Designing a minibinder for an HTH arsR-type domain-containing protein

The target is an HTH arsR-type domain-containing protein from Actinomycetes.

Target sequence: MSNQDRLPDVADEACCTPLVQEPLSVDATVELARMFKAMGDPVRLRLLSLVASHAGGEACVCDISGSFDLSQPTISHHLKVLRQAGLLDCERRGTWVYYWVIPAALQQLSSILSSADPTADTLVIA

Starting binder: NELLRRALYMFQAYIMEKVFEIIGLDAEGLGVDELSEDIKEFFEELDKDFKETGRDLAKAKSKEEIREIFRRYERRILRRAERFERRRQQ

The predicted pose of the binder on its target:
């Protein structure tokens, strides 16, 4: 008579694939929550989309400002919020200030919104 | 002149960093929430100065005049920020 020490076979593991393989670390959760709070505003989402859609992936602050019916200080505020959250960066080039979306931030956001199923892609910025 | 327009946007961005420090507005404390009505009103005052500065630059005829226009703009913005912060502390 066989003993009770048999283990479940491998077929049981194959049928129960989790949606994601690992929970987020504490540090990753803090970082991503900061980004989501910054994006939780329609104006800031439009700013991100505008910058991401610009040819070459970079937008001059004057072109950004021309797309909004908002005061310049308000636009400066929103851009600062996005920079501090790690979503945008900027650089002065002579008399020009350029903004771009940080690629690592996009990769981080994409990875947590995607499932193991590639057809479940839900995040589009553009 | 496109170069002057771009220089104005760069300078405005620079001045706003000083303004945010003066009035204690940063991304960690106040930045992600809806701006209060007094801050919105204050920003509208600053925007009038920005637009006036843009018009003055369009009329400027010398390098010295351009420098004075930018210097006047900076002084005015920083004075408004100091006044705004004093009112909030009362």
């Amino acid at each position: 008579m066989s003993n009770q020490d048999r283990l479940p076979d491998v077929a049981d593991e194959a049928c129960c694939t989790p949606l994601v393989q690992e929970p987020l670390s504490v540090d990753a959760t803090v970082e991503l929550a900061r980004m989501f709070k910054a994006m939780g505003d329609p104006v800031r989402l439009r700013l991100l989309s505008l910058v991401a859609s610009h040819a070459g992936g970079e937008a001059c602050v004057c072109d950004i400002s021309g797309s909004f019916d908002l005061s310049q200080p308000t636009i400066s505020h929103h851009l600062k919020v996005l920079r501090q959250a790690g979503l945008l960066d900027c650089e002065r080039r002579g008399t020009w200030v350029y903004y771009w979306v940080i690629p690592a931030a996009l990769q981080q956001l994409s990875s947590i919104l995607s499932s193991a199923d590639p057809t479940a892609d839900t995040l589009v910025i553009a | 002149n496109e170069l002057l327009r771009r220089a104005l946007y760069m300078f405005q961005a620079y001045i706003m960093e000083k303004v945010f420090e003066i009035i204690g507005l940063d991304a960690e404390g106040l930045g992600v929430d809806e701006l209060s009505e007094d801050i919105k009103e204050f920003f509208e005052e600053l925007d009038k100065d920005f637009k006036e500065t843009g018009r003055d630059l369009a009329k400027a005829k010398s390098k010295e005049e351009i420098r004075e226009i930018f210097r006047r703009y900076e002084r005015r913005i920083l004075r408004r920020a100091e006044r705004f912060e004093r009112r909030r502390q009362q």

Every complex described here is a computed model, and every binding outcome is a prediction drawn from such models rather than a measurement.

Round 1. Q: What happens if the starting binder takes E17→Y in helix 1 and G31→L in the loop? A: The variant scores far below the start. E17 forms salt bridges with target K80 and R83, and the G31 backbone hydrogen-bonds to target H77. The variant cannot be placed reliably, so lost charge pairing and a less flexible loop are only possible causes.

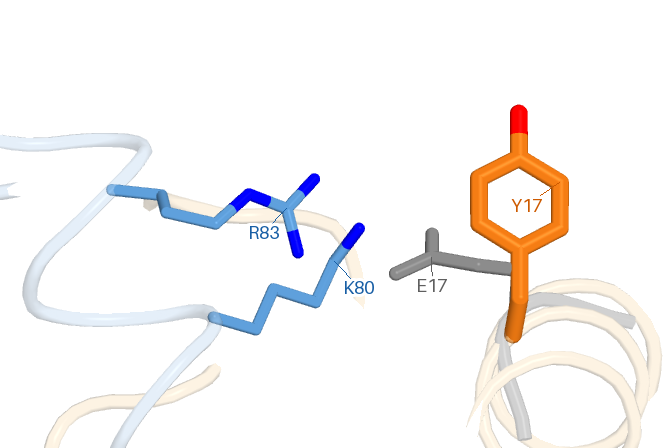
E17→Y laid onto the earlier pose by target K80 and R83, with the old side chain gray, the new one orange and target residues blue. Throughout, dashed lines are the polar contacts of just the one model drawn; a bond that most other predictions lack is treated as absent in the text.

Round 2. Q: How about F20→Y in helix 1 with L35→V in the loop? A: These are expected to hurt badly. F20 rests against target S76, H77 and K80; tyrosine keeps K80 and hydrogen-bonds to the H77 backbone, but leaves S76. Valine meets H77 just as leucine does. The added hydroxyl may fit poorly, though the contacts hardly explain so large a drop.

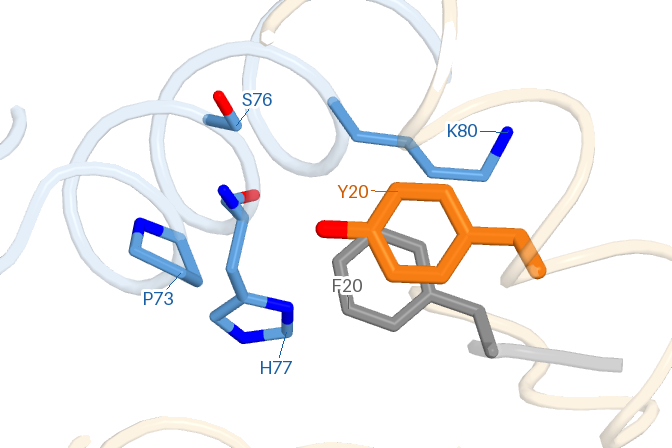
F20→Y with target P73, S76, H77 and K80.

Round 3. Q: Suppose helix 1 receives R6→I and Y9→R? A: The design falls far below the start. R6 lies against target W96, while Y9 covers target V61, C62, S65 and Q72. No trustworthy arrangement emerges for the variant, but that uncharged patch plausibly suits a tyrosine ring better than a flexible, charged arginine.

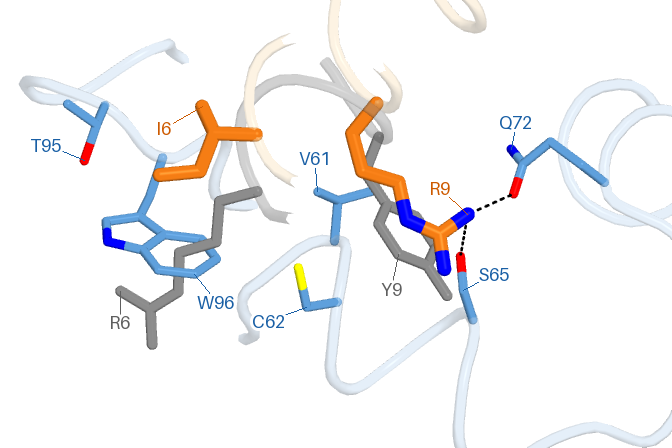
R6→I and Y9→R with target V61, C62, S65, Q72 and W96.

Round 4. Q: What do Y14→I in helix 1 and D26→E in the loop do? A: They are expected to help, and both carry forward into the current lead. Y14 has no stable partner, whereas isoleucine grazes target R92. D26 only brushes target K80, whereas E26 makes a backbone hydrogen bond with target Q84. Binder E28 also gains target R34 as A27 loosens from Q84. The loop may sit better, but neither change is tested alone.

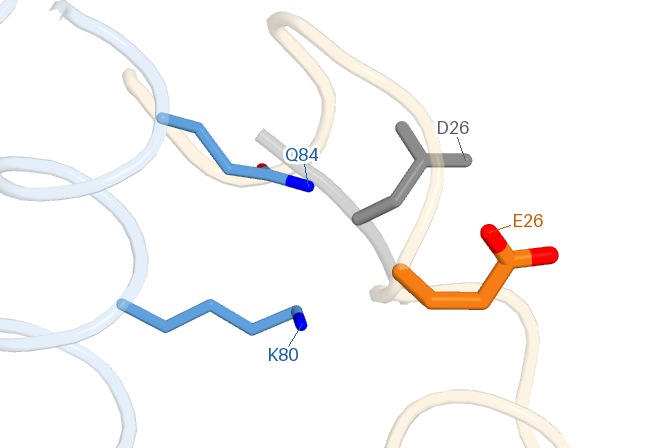
D26→E with target K80 and Q84.

Round 5. Q: Where do L3→Y and E17→R, both in helix 1, leave us? A: The variant scores far below the current lead. Position 3 trades packing on target T95 for a glancing touch on W96. Arginine at 17 gives up the salt bridges to target K80 and R83 and sits near target R92, suggesting repulsion between positive charges. The binder shifts, and its Q12 loses a hydrogen bond to target S76.

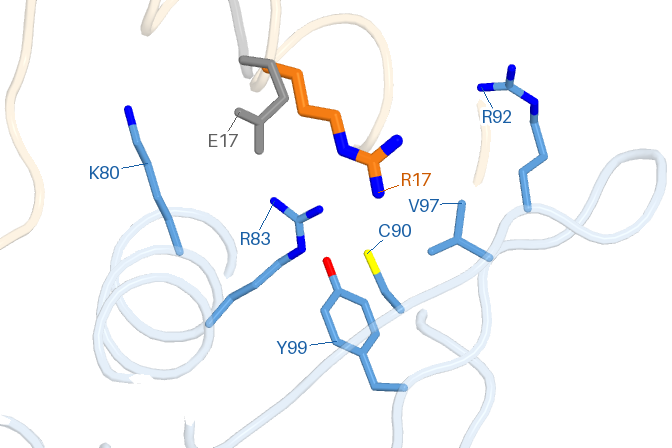
E17→R with target K80, R83 and R92.

Round 6. Q: And Y9→W in helix 1 with L30→Y in the loop? A: This pair is expected to hurt greatly. Tryptophan keeps target C62, S65 and Q72, and Y30 reaches target R34 and K37 where leucine only skims V81. Elsewhere, however, binder L3, M10 and Q12 lose contacts with target T95, V97 and S76, respectively. The extra bulk may unseat helix 1.

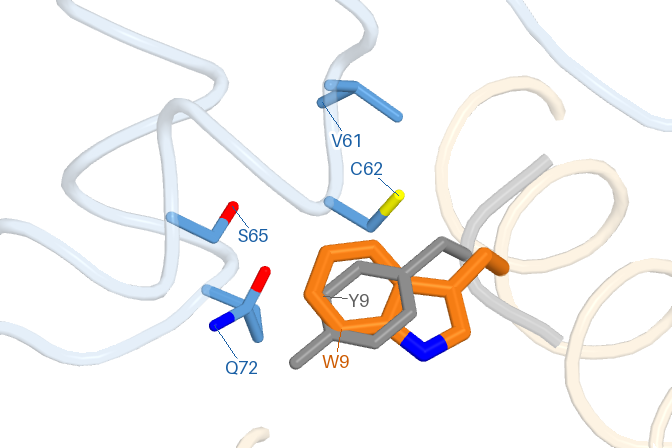
Y9→W with target V61, C62, S65 and Q72.

Round 7. Q: What if the loop takes A27→T and G31→K? A: It scores far below the current lead. A27 scarcely meets target Q84, while G31 bonds through its backbone to target H77; the new contacts are too uncertain to read. As in round 1, the loop may need glycine's flexibility, although a second change again clouds the comparison.

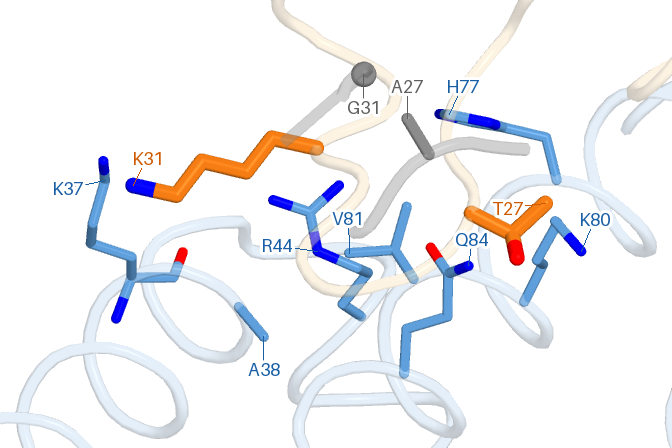
A27→T and G31→K laid onto the earlier pose, with target R44, H77 and Q84.

Round 8. Q: How does the loop respond to E26→H and L35→F? A: The changes are expected to hurt. Histidine loses the backbone hydrogen bond with target Q84, and phenylalanine simply keeps leucine's contact with target H77. The salt bridge from binder E28 to target R34 also goes, as does the bond from G31 to H77. New packing by binder R6 and A27 apparently fails to compensate.

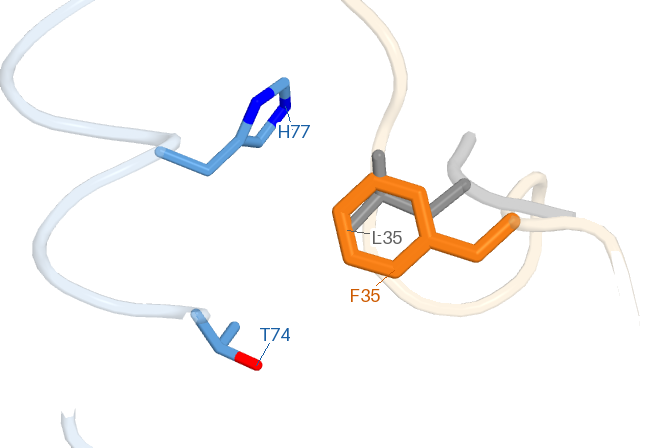
L35→F with target T74 and H77.

Round 9. Q: What follows from R6→V in helix 1 and A27→V in the loop? A: The result lands far below the current lead. In the lead, R6 lies on target W96 and A27 brushes target Q84; the variant has no dependable placement. Like isoleucine earlier, a short, branched valine may be unable to stretch along the tryptophan ring as arginine can.

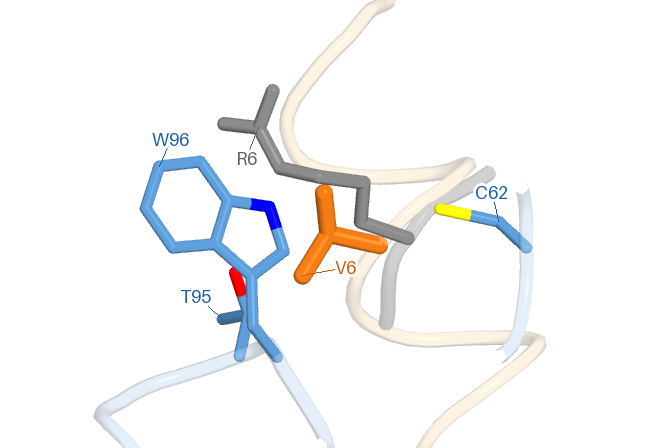
R6→V laid onto the earlier pose, with target C62, T95 and W96.

Round 10. Q: What about Q12→M in helix 1 and E28→N in the loop? A: This scores below the current lead. Methionine preserves packing against target Q72 but lacks glutamine's amide and its hydrogen bond to target S76. Neutral asparagine loses the salt bridge to target R34, and binder G31 no longer bonds to target H77. Any of these polar losses could contribute.

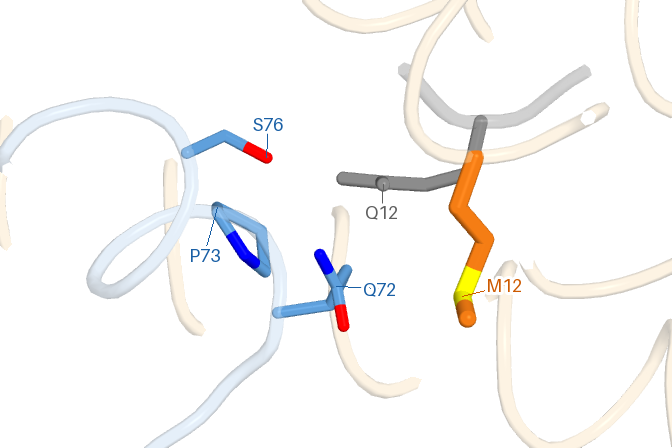
Q12→M with target Q72, P73 and S76.

Round 11. Q: How does helix 1 fare with R6→Y and E17→N? A: The pair is expected to hurt severely. It removes the arginine resting on target W96 and the negative charge facing target K80 and R83. With no reliable model of the new interface, we cannot divide the blame.

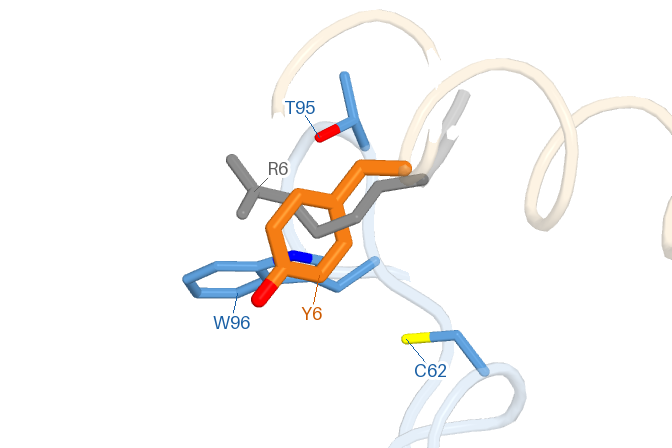
R6→Y laid onto the earlier pose, with target C62, T95 and W96.

Round 12. Q: Suppose Y9→V in helix 1 accompanies E28→Q in the loop? A: The design scores far below the current lead. Valine touches target V61 and C62 but misses S65 and Q72, which tyrosine reaches. Glutamine loses the salt bridge to target R34. Round 10 loses that bridge at less cost, hinting that the shortened side chain at 9 matters.

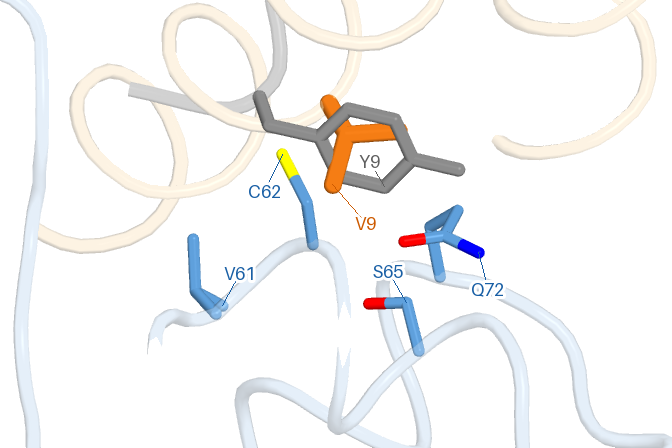
Y9→V with target V61, C62, S65 and Q72.

Round 13. Q: What comes of M10→N in helix 1 and L25→Y in the loop? A: The variant scores above the current lead and replaces it. Methionine lies against target R92, T95 and V97; asparagine instead meets V61 and W96 and hydrogen-bonds to the V97 backbone. L25 only grazes target K80, whereas tyrosine packs against K80 and H77 and hydrogen-bonds to H77. Binder R6 gains a salt bridge to target D63, although E17 loses its bridge to K80. Each new side chain combines packing with hydrogen bonding, so either could explain the gain.

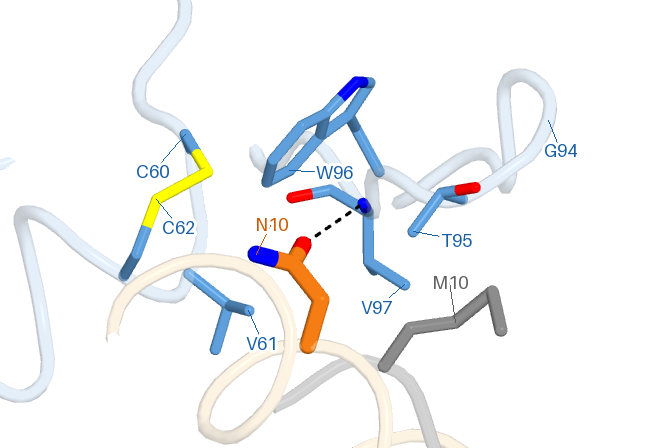
M10→N with target V61, T95, W96 and V97.

Round 14. Q: What is the effect of A27→P and E28→N in the loop? A: The design scores about level with the current lead. Proline rests on target K80 and V81, where alanine only skims H77 and V81, without evident benefit. In this lead, E28 merely brushes target K37, as does asparagine, so there is no salt bridge to lose as there is in round 10.

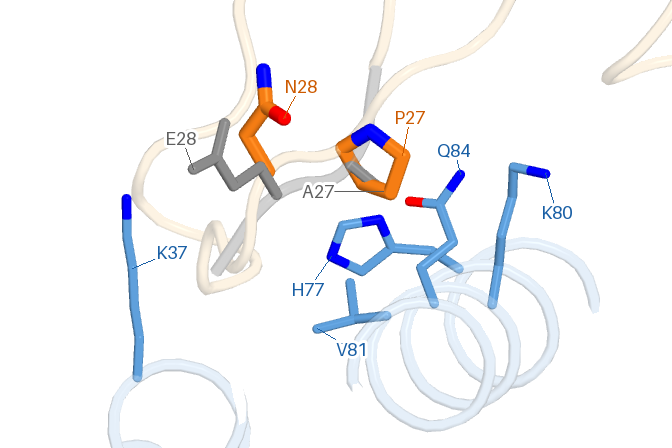
A27→P and E28→N with target K37, H77, K80 and V81.

Round 15. Q: And if the loop takes Y25→W and A27→S? A: Little difference is expected, and the current lead stays. Tryptophan keeps tyrosine's hydrogen bond to target H77 and extends its packing to V81 and Q84, while serine loses alanine's faint contacts. Binder G29 and L30 lose backbone bonds to target R44, and L30 to H77 as well. Gains and losses may cancel.

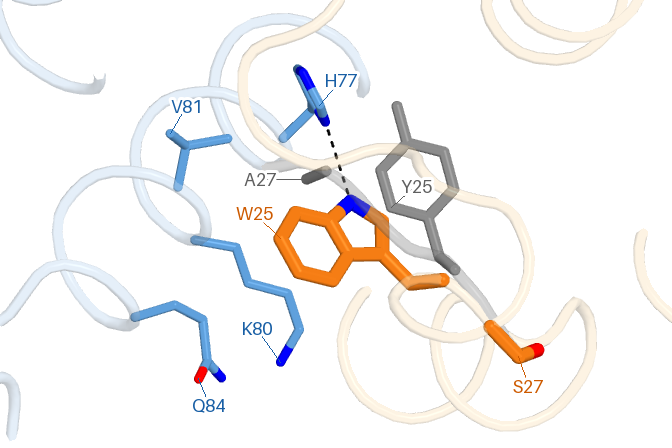
Y25→W and A27→S with target H77, K80, V81 and Q84.

Round 16. Q: How do N10→Y in helix 1 and L30→A in the loop compare with the current lead? A: They score below it. Alanine retains the backbone bonds to target R44 and H77, which points suspicion at position 10. Tyrosine hydrogen-bonds to target R92 and lies along T95, W96 and V97, but gives up V61 and the bond to the V97 backbone. The small amide seems the better fit.

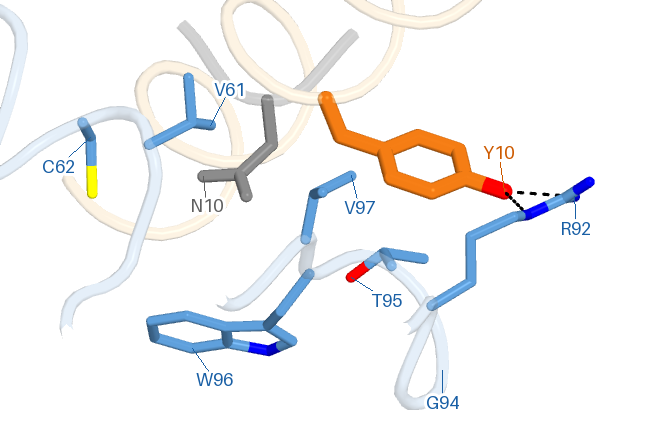
N10→Y with target V61, R92, T95, W96 and V97.

Round 17. Q: What happens with I14→Y, restoring the original helix 1 residue, and L30→E in the loop? A: Together they are expected to hurt. Isoleucine now contacts target R92 and V97, and tyrosine keeps only R92. Glutamate preserves the backbone bonds to target R44 and H77 and adds packing on H77. A preference for isoleucine beside nonpolar V97 would agree with round 4, though the new charge may also matter.

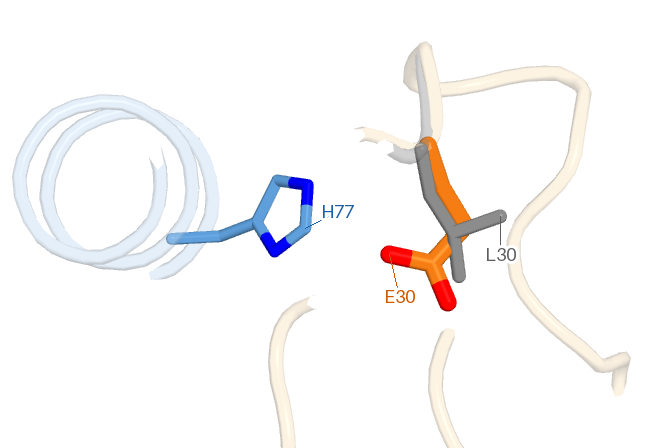
L30→E with target H77.

Round 18. Q: What do we get from A13→W in helix 1 and Y25→T in the loop? A: The variant scores below the current lead. Alanine sits against target V61, while tryptophan reaches V97 and Y99, hydrogen-bonding to the latter. Threonine loses tyrosine's hold on target H77 and only brushes K80 and Q84. Binder R6 also loses its bridge to target D63. Crowding at 13, lost reach at 25 or both could be responsible.

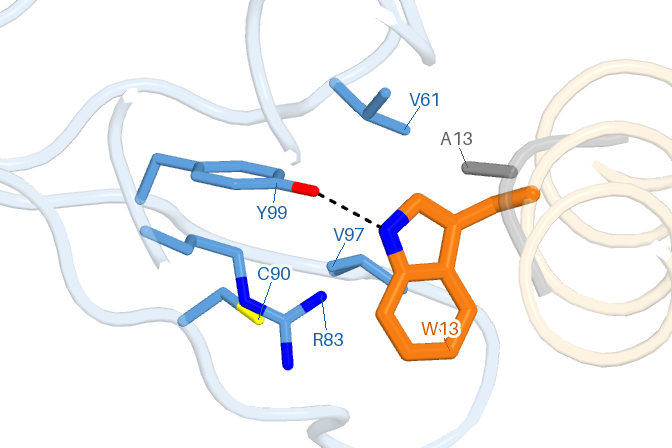
A13→W with target V61, V97 and Y99.

Round 19. Q: How about N10→V and F20→H, both in helix 1? A: They are expected to hurt a great deal. Valine keeps target W96 and V97 but loses V61, and its side chain cannot hydrogen-bond to the V97 backbone. Histidine meets target S76 and K80 as phenylalanine does, with a more polar ring. Binder L3 and R6 lose their links to target W96 and D63, respectively, suggesting a looser fit at the start of the helix.

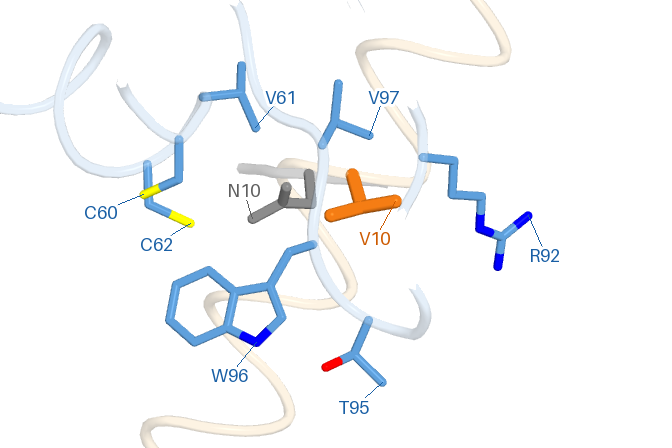
N10→V with target V61, W96 and V97.

The best design overall comes from round 13. It carries M10→N, Y14→I, L25→Y and D26→E, scores far above the start and has a confidently predicted interface.

Final binder: NELLRRALYNFQAIIMEKVFEIIGYEAEGLGVDELSEDIKEFFEELDKDFKETGRDLAKAKSKEEIREIFRRYERRILRRAERFERRRQQ

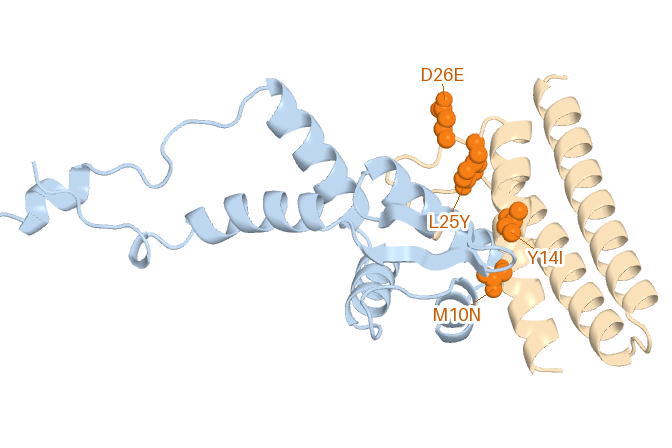
The final complex, with the target pale blue, the binder pale orange and side chains that differ from the start as orange spheres.

So what does this target want? Along binder helix 1, the predictions favor arginine at 6 for target W96 and D63, tyrosine at 9 for target C62, S65 and Q72, and amides at 10 and 12 to bond with the target's V97 backbone and S76. They also favor compact nonpolar residues at 13 and 14, a negative charge at 17 facing target R83, and phenylalanine at 20 against target S76 and K80.

In the loop, they favor a hydrogen-bonding aromatic at 25 beside target H77, and a backbone able to reach target R44 and H77, probably helped by glycine at 31. Binder M16 and the helix 2 residues F43, L46, D47 and F50 cover the target surface around Q72 and P73, though no round tests them.

Since the changes come in pairs, these preferences remain inferences. The predictions argue against replacing binder R6, Y9, E17, F20 or G31, and against adding bulk that wins local contacts at the expense of existing hydrogen bonds and salt bridges.